The starting design was a 67-residue helical minibinder aimed at a methylated-DNA-[protein]-cysteine S-methyltransferase DNA binding domain-containing protein from Alphaproteobacteria, and it sat against that target with its third and fourth helices and its C-terminal tip. All the structures and changes in binding described here come from computation, with nothing measured in the lab.

Target sequence: MTISDNEWHIRAEMALAVAMKNRTLITYADLAEAAAIPTPHRINKLSGWLESTMDDDHAQSMPLRAAWVISRARGGLPAPGFFIKCKELGLYDGATEGAAATAFHLNLLA

Starting design: MDEIRRRLRELLREPDSERAFLNFLSRQPLAAIAEIRRVAREMARTASERDREKLREFIYIANDFLY

Predicted complex (target, then binder):
């Protein structure tokens, strides 16, 4: 982790915490913008950080912060990578879209 | 033999490795793409500088399918 990575990681944590406090979903693009993630490869950087938060949250038996980040193109569901990561953690074994994914996602936000 | 590692080594040798990798991924289900990304990350840790740069681009391409 570089010094510049530390700066946008802090901003991402703060922006995501605000969204969670307000119980509002935030898109990957809006979170990347709010965190002022340096170009290029903003979404790659953000998704890598989000997956690391999923490791941390799961290891600490805490709710997954990453569940609050969604894709507008997917009707408000997290990206397929989120559900695949959940499968890797042993939390979910279903499809990345559809009724099962929607139900799983809603339970995470409860 | 790890087939994903073998296939990635073959793709690294292609003249247009990024195009070849994109074509390869376009035929894979999402779970396989995630596994391929994981293997590419592992290979990048010990690769030569040139191969590491190419593997980094592979990781970006795979990530676009997932996010």
């Amino acid at each position: 982790m570089t010094i510049s990575d530390n700066e946008w990681h802090i901003r991402a944590e703060m922006a995501l915490a605000v969204a969670m406090k307000n119980r509002t979903l935030i898109t990957y693009a809006d979170l990347a913008e709010a965190a002022a993630i340096p170009t290029p490869h903003r979404i790659n950087k953000l998704s890598g950080w989000l997956e690391s938060t999923m490791d941390d949250d799961h290891a600490q038996s805490m709710p997954l912060r990453a569940a609050w980040v969604i894709s507008r193109a997917r009707g408000g569901l997290p990206a397929p990578g989120f559900f695949i990561k959940c499968k890797e953690l042993g939390l979910y074994d279903g499809a990345t879209e559809g009724a099962a994914a929607t139900a799983f996602h809603l339970n995470l936000l409860a | 033999m790890d087939e994903i590692r073998r296939r990635l080594r073959e793709l690294l040798r292609e003249p247009d490795s990024e195009r070849a990798f994109l074509n390869f991924l376009s035929r894979q289900p999402l779970a396989a793409i995630a596994e391929i990304r994981r293997v590419a990350r592992e290979m990048a840790r010990t690769a030569s500088e040139r191969d590491r740069e190419k593997l980094r681009e592979f990781i970006y391409i795979a990530n676009d399918f997932l996010y």

From helix 3, the binder's L30 rested on the target's P80, and R37 formed a salt bridge with the target's E51. From helix 4, Y60 lay against the target's H41 and N44, N63 leaned on N44 and hydrogen bonded to S47, and L66 made a backbone-to-backbone hydrogen bond with G81. The binder's last residue, Y67, nestled among the target's Y28, S47, E51, A79 and G81, hydrogen bonding to E51 and the backbone of F82. This design was the first reference, meaning the best so far, on which each new design was built and against which it was judged.

The first design combined A31D, Y60F, F65L and Y67H, and was predicted to weaken binding sharply. It could not be placed on the target with confidence, so only the old contacts offer clues. A31 and F65 had merely brushed the target's I84 and P80, whereas both tyrosines were well engaged. Histidine at 67 is shorter and may not have reached the tyrosine's hydrogen-bond partners, though any of the four substitutions could have contributed.

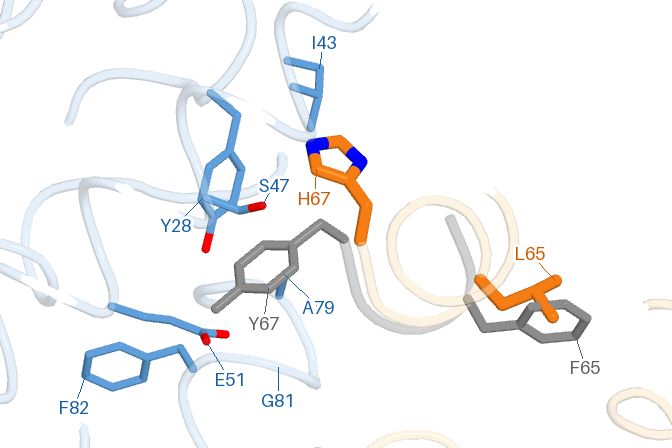
Y67H and F65L overlaid on the reference pose near target Y28, E51 and F82, with old side chains gray, new ones orange and target residues blue. Only one of the repeated predictions is pictured each time, with dashes for its possible hydrogen bonds; a bond that most other predictions lack is treated as absent in the text.

Next came Y60E with Y67F, a pair predicted to weaken binding greatly. No reliable pose emerged. Glutamate replaced the ring that had covered the target's H41 and N44 with a flexible, charged chain, while phenylalanine kept the ring at 67 but lacked the hydroxyl for side-chain hydrogen bonds. Either loss could have mattered.

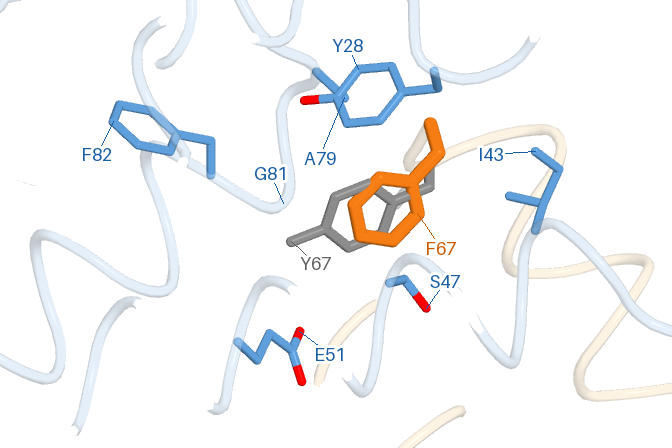
Y67F among target Y28, S47, E51 and F82.

The third design took Y60E and Y67F together with E35D and N63D. It too was predicted to weaken binding by a wide margin, and its placement was uncertain. E35 had no lasting contact with the target, but N63D exchanged the amide beside the target's N44 and S47 for a charged group that cannot donate a hydrogen bond. Since the other pair had already fared badly, little can be concluded about the additions.

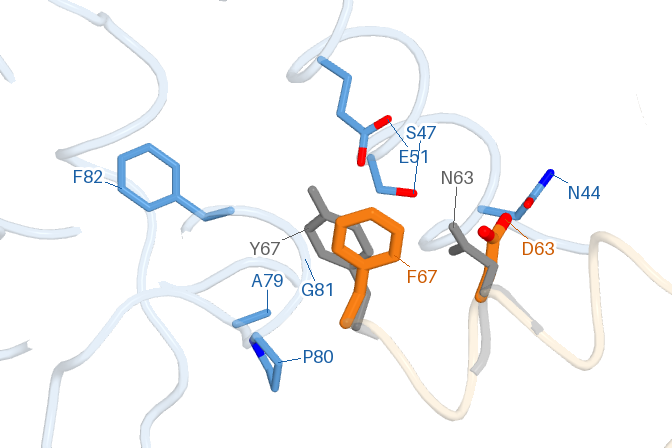
Y67F and N63D overlaid on the reference pose, with target N44, S47 and E51.

L30F and Y67W, made together, were predicted to strengthen binding. F30 stayed on the target's P80, and proline rings make good partners for aromatic faces. W67 kept the tyrosine's packing partners and the hydrogen bond to E51, and it now packed against F82 instead of bonding to its backbone. The binder's N63 and D64 also gained hydrogen bonds to the target's N44. The larger rings may have buried more surface, though their shares cannot be separated. This design became the reference.

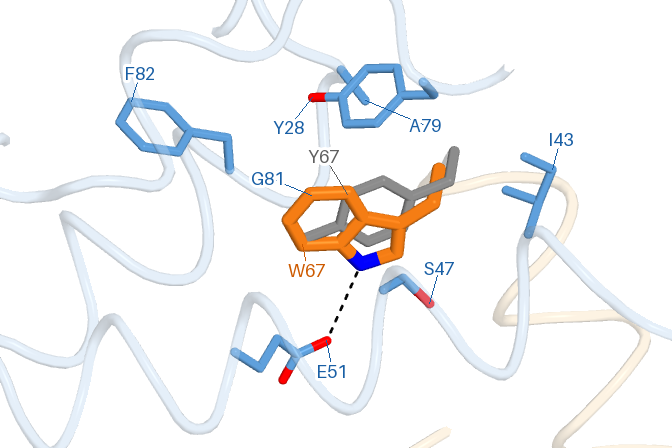
Y67W surrounded by target Y28, S47, E51, A79, G81 and F82.

A34L with D64E followed, and the prediction was that they would weaken binding severely. The model found no convincing arrangement of the two chains. A34, on helix 3, had just grazed the target's I84, so a leucine may have been too bulky there. Glutamate kept the charge at 64 but lengthened the side chain, possibly spoiling the new hydrogen bond to N44.

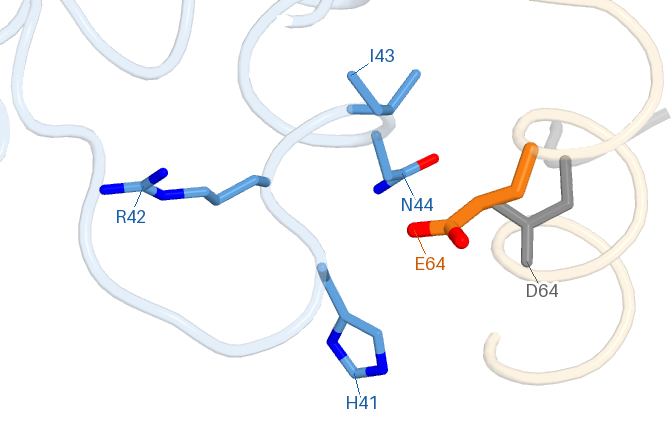
D64E beside target H41, R42, I43 and N44.

Three substitutions on helix 4, N63Y, D64E and L66E, were predicted to weaken binding heavily. The pose was again unresolved. N63 had been bonding to the target's N44 and S47, a job that suits a compact amide better than a long aromatic group. D64E altered the other link to N44, and L66E put a charge beside the backbone bond to G81.

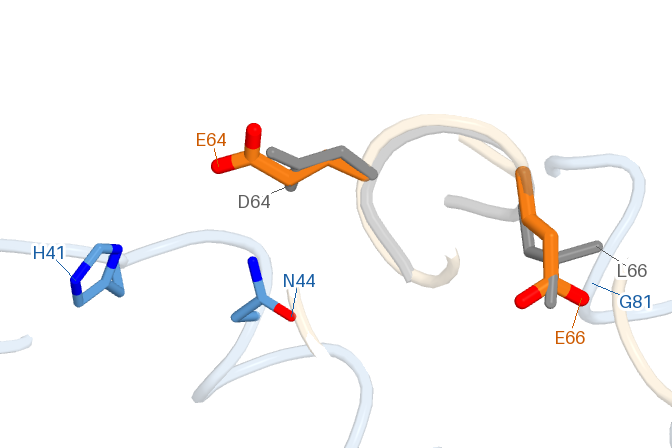
D64E and L66E overlaid on the reference pose, near target H41, N44 and G81.

The seventh design carried F30Y, L66W and W67Q, which together were predicted to weaken binding markedly. It had no dependable docking position. Glutamine can hydrogen bond, but it lacks the broad ring that had filled the site between the target's Y28 and G81. The design also added a hydroxyl to the ring on P80 and considerable bulk at 66.

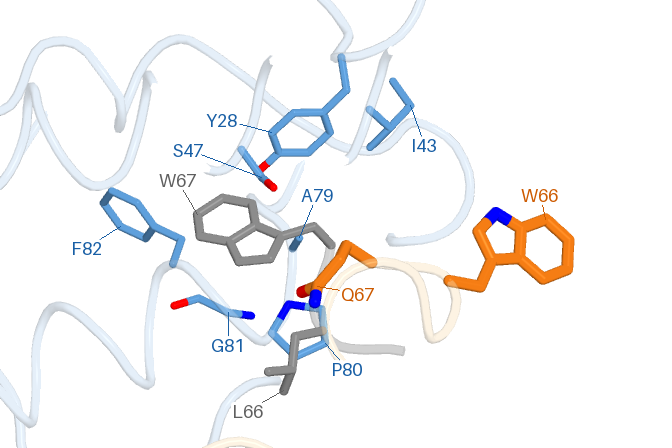
W67Q and L66W overlaid on the reference pose, with target Y28, P80, G81 and F82.

R37L, Y60Q, N63G and D64S came next and were predicted to weaken binding drastically. The binder's position became unclear. Leucine could not form the salt bridge to the target's E51, glutamine removed the ring on H41, and glycine and serine cut back the side chains bonded to N44 and S47. Glycine may also have loosened helix 4.

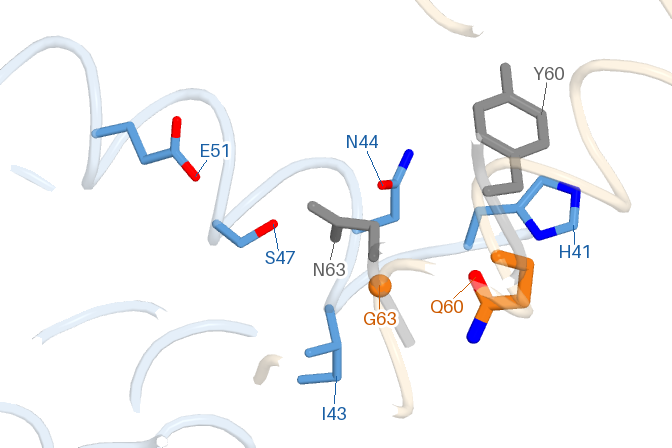
Y60Q and N63G facing target H41, N44, S47 and E51.

Pairing A31E with W67Y was predicted to leave binding about the same. E31 only skimmed the target's I84 and K87, forming no salt bridge. The restored tyrosine kept the hydrogen bond to E51 and most of the packing, but not that on F82. The binder's F30 gained contact with I84 and L66 with G81, while N63 and D64 lost their hydrogen bonds to N44. These shifts may have balanced out, and the reference kept A31 and W67.

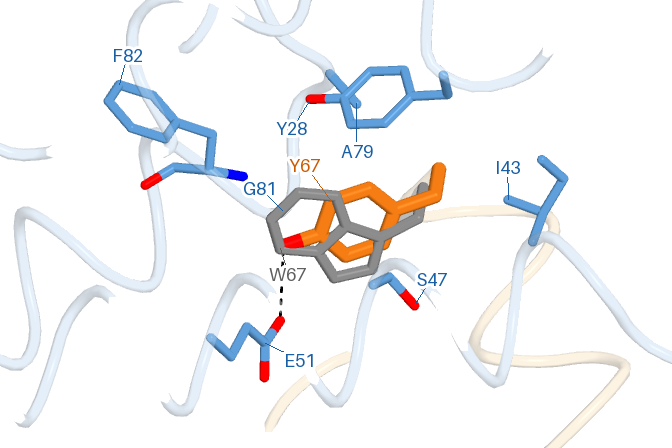
W67Y among target Y28, S47, E51 and F82.

F30H, A34L and L66F were tried as a group and predicted to weaken binding substantially. No trustworthy complex was obtained. Histidine offered the target's P80 a smaller, more polar ring, and the other two substitutions added bulk near I84 and G81. A34L had now appeared in two poor designs, which fits a lack of room without proving it.

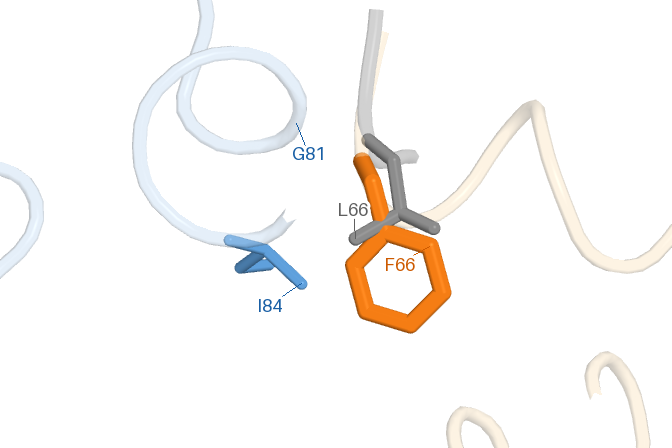
L66F next to target G81 and I84.

The eleventh design brought together L22G, E35R, E42A and W67Y, and was predicted to strengthen binding. Positions 22, on helix 2, and 35 and 42, on helix 3, made no sustained target contact before or after. Y67 hydrogen bonded to both the target's E51 and the F82 backbone. As with the earlier return to tyrosine, F30 reached I84, L66 packed on G81, and the hydrogen bonds from N63 and D64 to N44 disappeared.

There was also a new salt bridge from the binder's unchanged R38 to the target's E88. Removing the glutamates roughly a helical turn to either side of R38 may have freed it to reach across, although no design tested this separately. All four substitutions passed into the new reference.

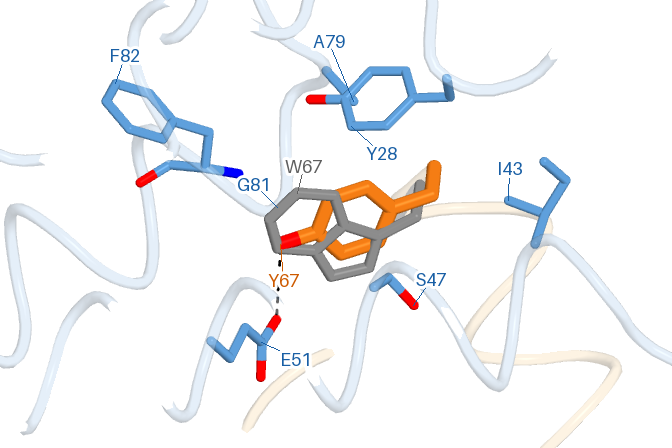
W67Y with target Y28, E51, A79, G81 and F82 around it.

R37Q with R41N was predicted to weaken binding dramatically. The binding mode could no longer be pinned down. R37 had paired with the target's E51 and R41 had lightly touched it, so this design stripped the positive charge from around that glutamate. Shorter, neutral amides probably could not stand in for the arginines.

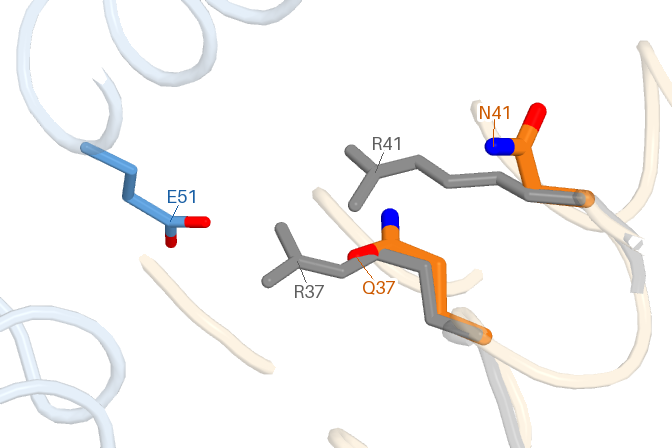
R37Q and R41N overlaid on the reference pose, opposite target E51.

A34G, R37K and I59F formed the next design, for which binding was predicted to weaken considerably. K37 still made the salt bridge to the target's E51, and F59 brushed N44 much as isoleucine had. G34 lost its faint contact with I84 and E88, and L66 no longer packed on G81, while N63 and D64 regained hydrogen bonds to N44. These modest shifts do not explain so large a drop. Glycine may have destabilized helix 3, or lysine may have been a poorer partner for E51.

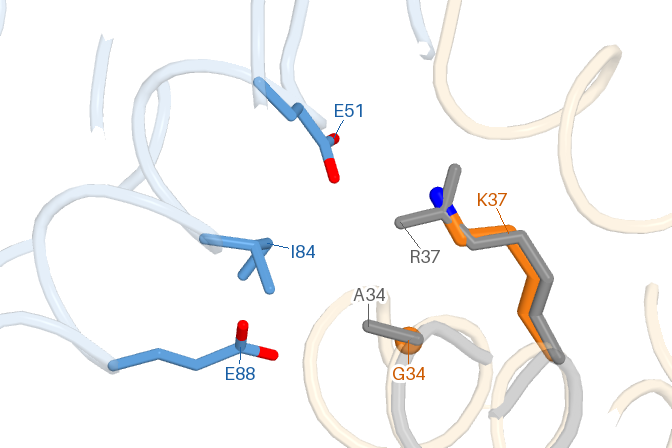
R37K and A34G near target E51, I84 and E88.

The combination of F30Y, R37Q, R41A and Y60F was predicted to weaken binding steeply, and it yielded no credible pose. In the reference, F30 lay across the target's P80, I84 and T96, a mostly nonpolar patch where a hydroxyl might be awkward. Y60 lost its own hydroxyl near H41 and N44, and both arginines by E51 were removed again, which might have been enough by itself.

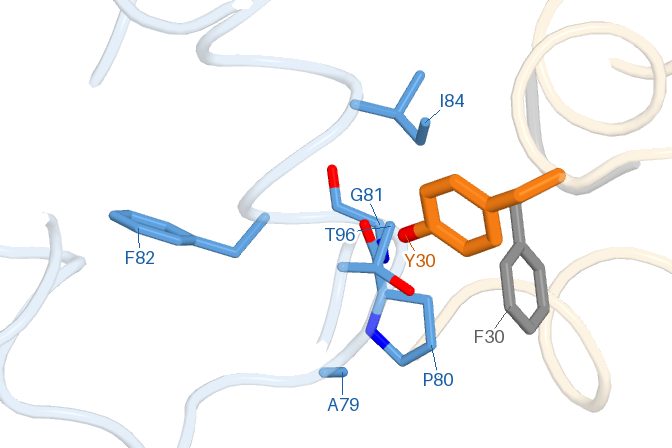
F30Y overlaid on the reference pose, by target P80, I84 and T96.

With A34S, R38Y and Y67H, binding was predicted to weaken a great deal. Where the binder sat was left in doubt. Tyrosine at 38 could not keep the salt bridge to the target's E88, serine put a polar group near I84, and histidine again shortened the side chain that had bonded to E51 and F82.

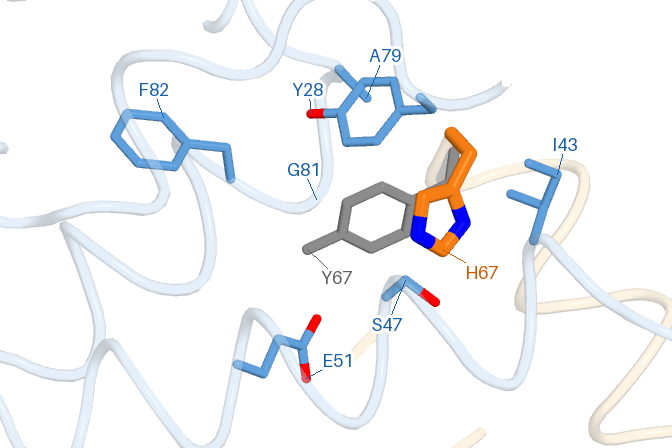
Y67H overlaid on the reference pose, among target Y28, E51 and F82.

The sixteenth design introduced M1S, A32E and R50E, and they were predicted to strengthen binding. None of these positions, at the N-terminus and on helices 3 and 4, held a contact with the target in either version, so the contacts give no explanation. An effect on the binder's own fold or overall charge is possible. The design took over as the reference.

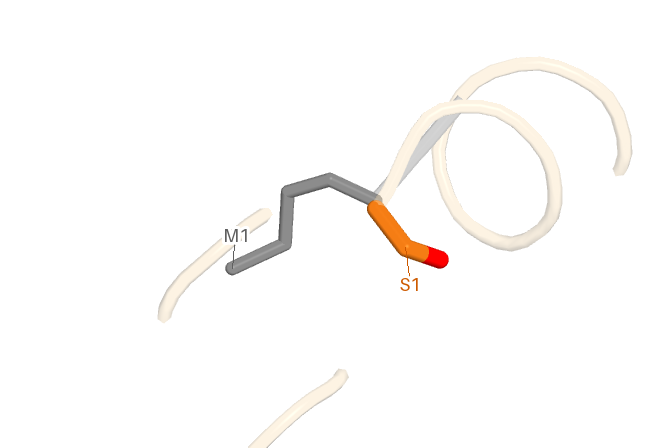
M1S, with no target residue close enough to be drawn.

F30Y, I59L, L66F and Y67F were then made together and predicted to weaken binding sharply. The chains had no well-defined arrangement. Each substitution looks conservative, yet the set added a hydroxyl by the target's P80 and I84, removed the one that had evidently bonded to E51 and F82, and enlarged the residue on G81. I59 had only a glancing contact with N44.

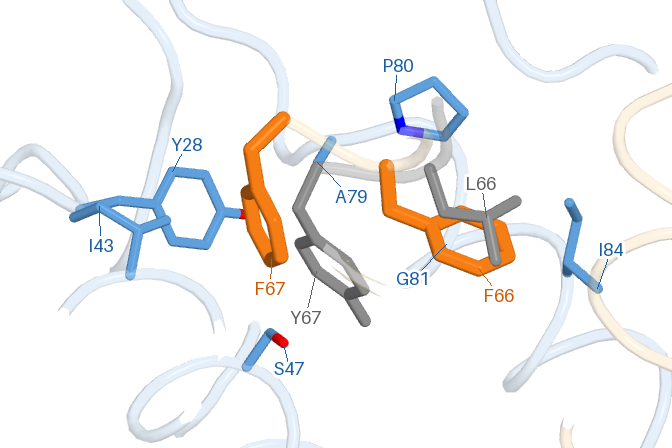
Y67F and L66F beside target Y28, S47, P80 and G81.

A31W, R37N, N63D and Y67V made up another design, predicted to weaken binding severely. It could not be docked with any certainty. Valine has neither the ring nor the hydroxyl of tyrosine, and asparagine has no charge, so both main links to the target's E51 were removed. The design also placed a charge by S47 and a large ring near I84.

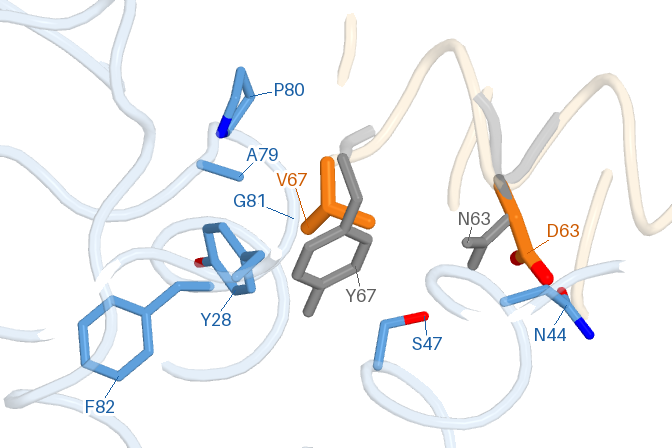
Y67V and N63D overlaid on the reference pose, with target Y28, N44, S47 and F82.

F30L, I59V and L66F were predicted to weaken binding greatly. L30 lost the hold that phenylalanine had on the target's P80, I84 and T96, and V59 no longer touched N44. F66 kept the backbone bond and packing at G81 and now reached I84. Elsewhere, the binder's N63 regained a hydrogen bond to N44, but Y67 stopped packing on E51. The lost packing at 30 is a plausible cause, though leucine had reached P80 in the starting design, so F66 may also have shifted the fit.

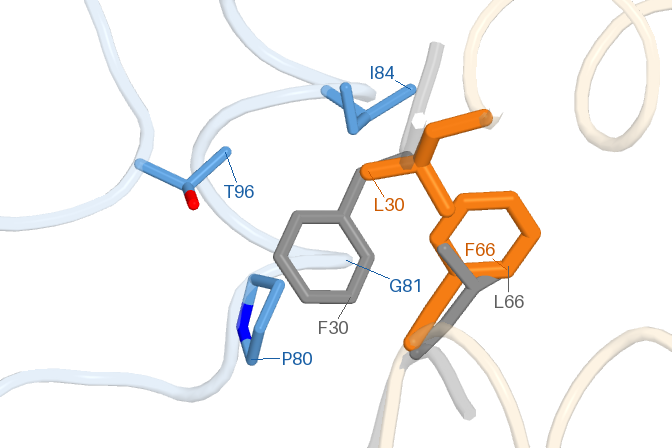
L66F and F30L near target P80, G81, I84 and T96.

The best design overall was the sixteenth, predicted to bind far more strongly than the start and with a confidently modelled interface. It carried M1S, L22G, L30F, A32E, E35R, E42A and R50E, with position 67 back at its original tyrosine.

Final design: SDEIRRRLRELLREPDSERAFGNFLSRQPFAEIARIRRVARAMARTASEEDREKLREFIYIANDFLY

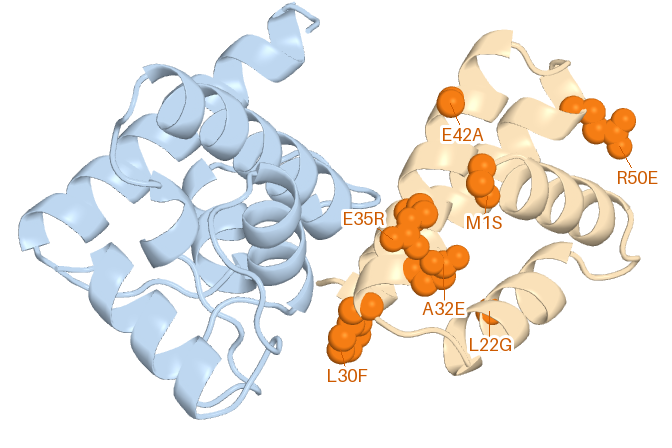
The final complex, with the target pale blue, the binder pale orange and the side chains that differ from the start as orange spheres.

For this target, the predictions favor a large aromatic residue that can donate a hydrogen bond at binder position 67, packed among the target's Y28, S47, A79 and G81 and bonded to E51. Tyrosine and tryptophan both served. They also favor phenylalanine at 30 over the target's P80, I84 and T96, and arginines at 37 and 38 to pair with E51 and E88. Along helix 4, the favored arrangement has Y60 on the target's H41 and N44, N63 bonded to S47, and L66 against G81 with their backbones linked. Extra hydrogen bonds to N44 came and went without tracking the outcome.

The predictions argue against phenylalanine, histidine, glutamine or valine at 67, polar rings at 30, replacing the arginines that face the target's glutamates, changing the small A34, and putting bulk or charge at 63 or 66. Every design changed several residues at once, so these are patterns across combinations, and no single substitution was shown to be responsible.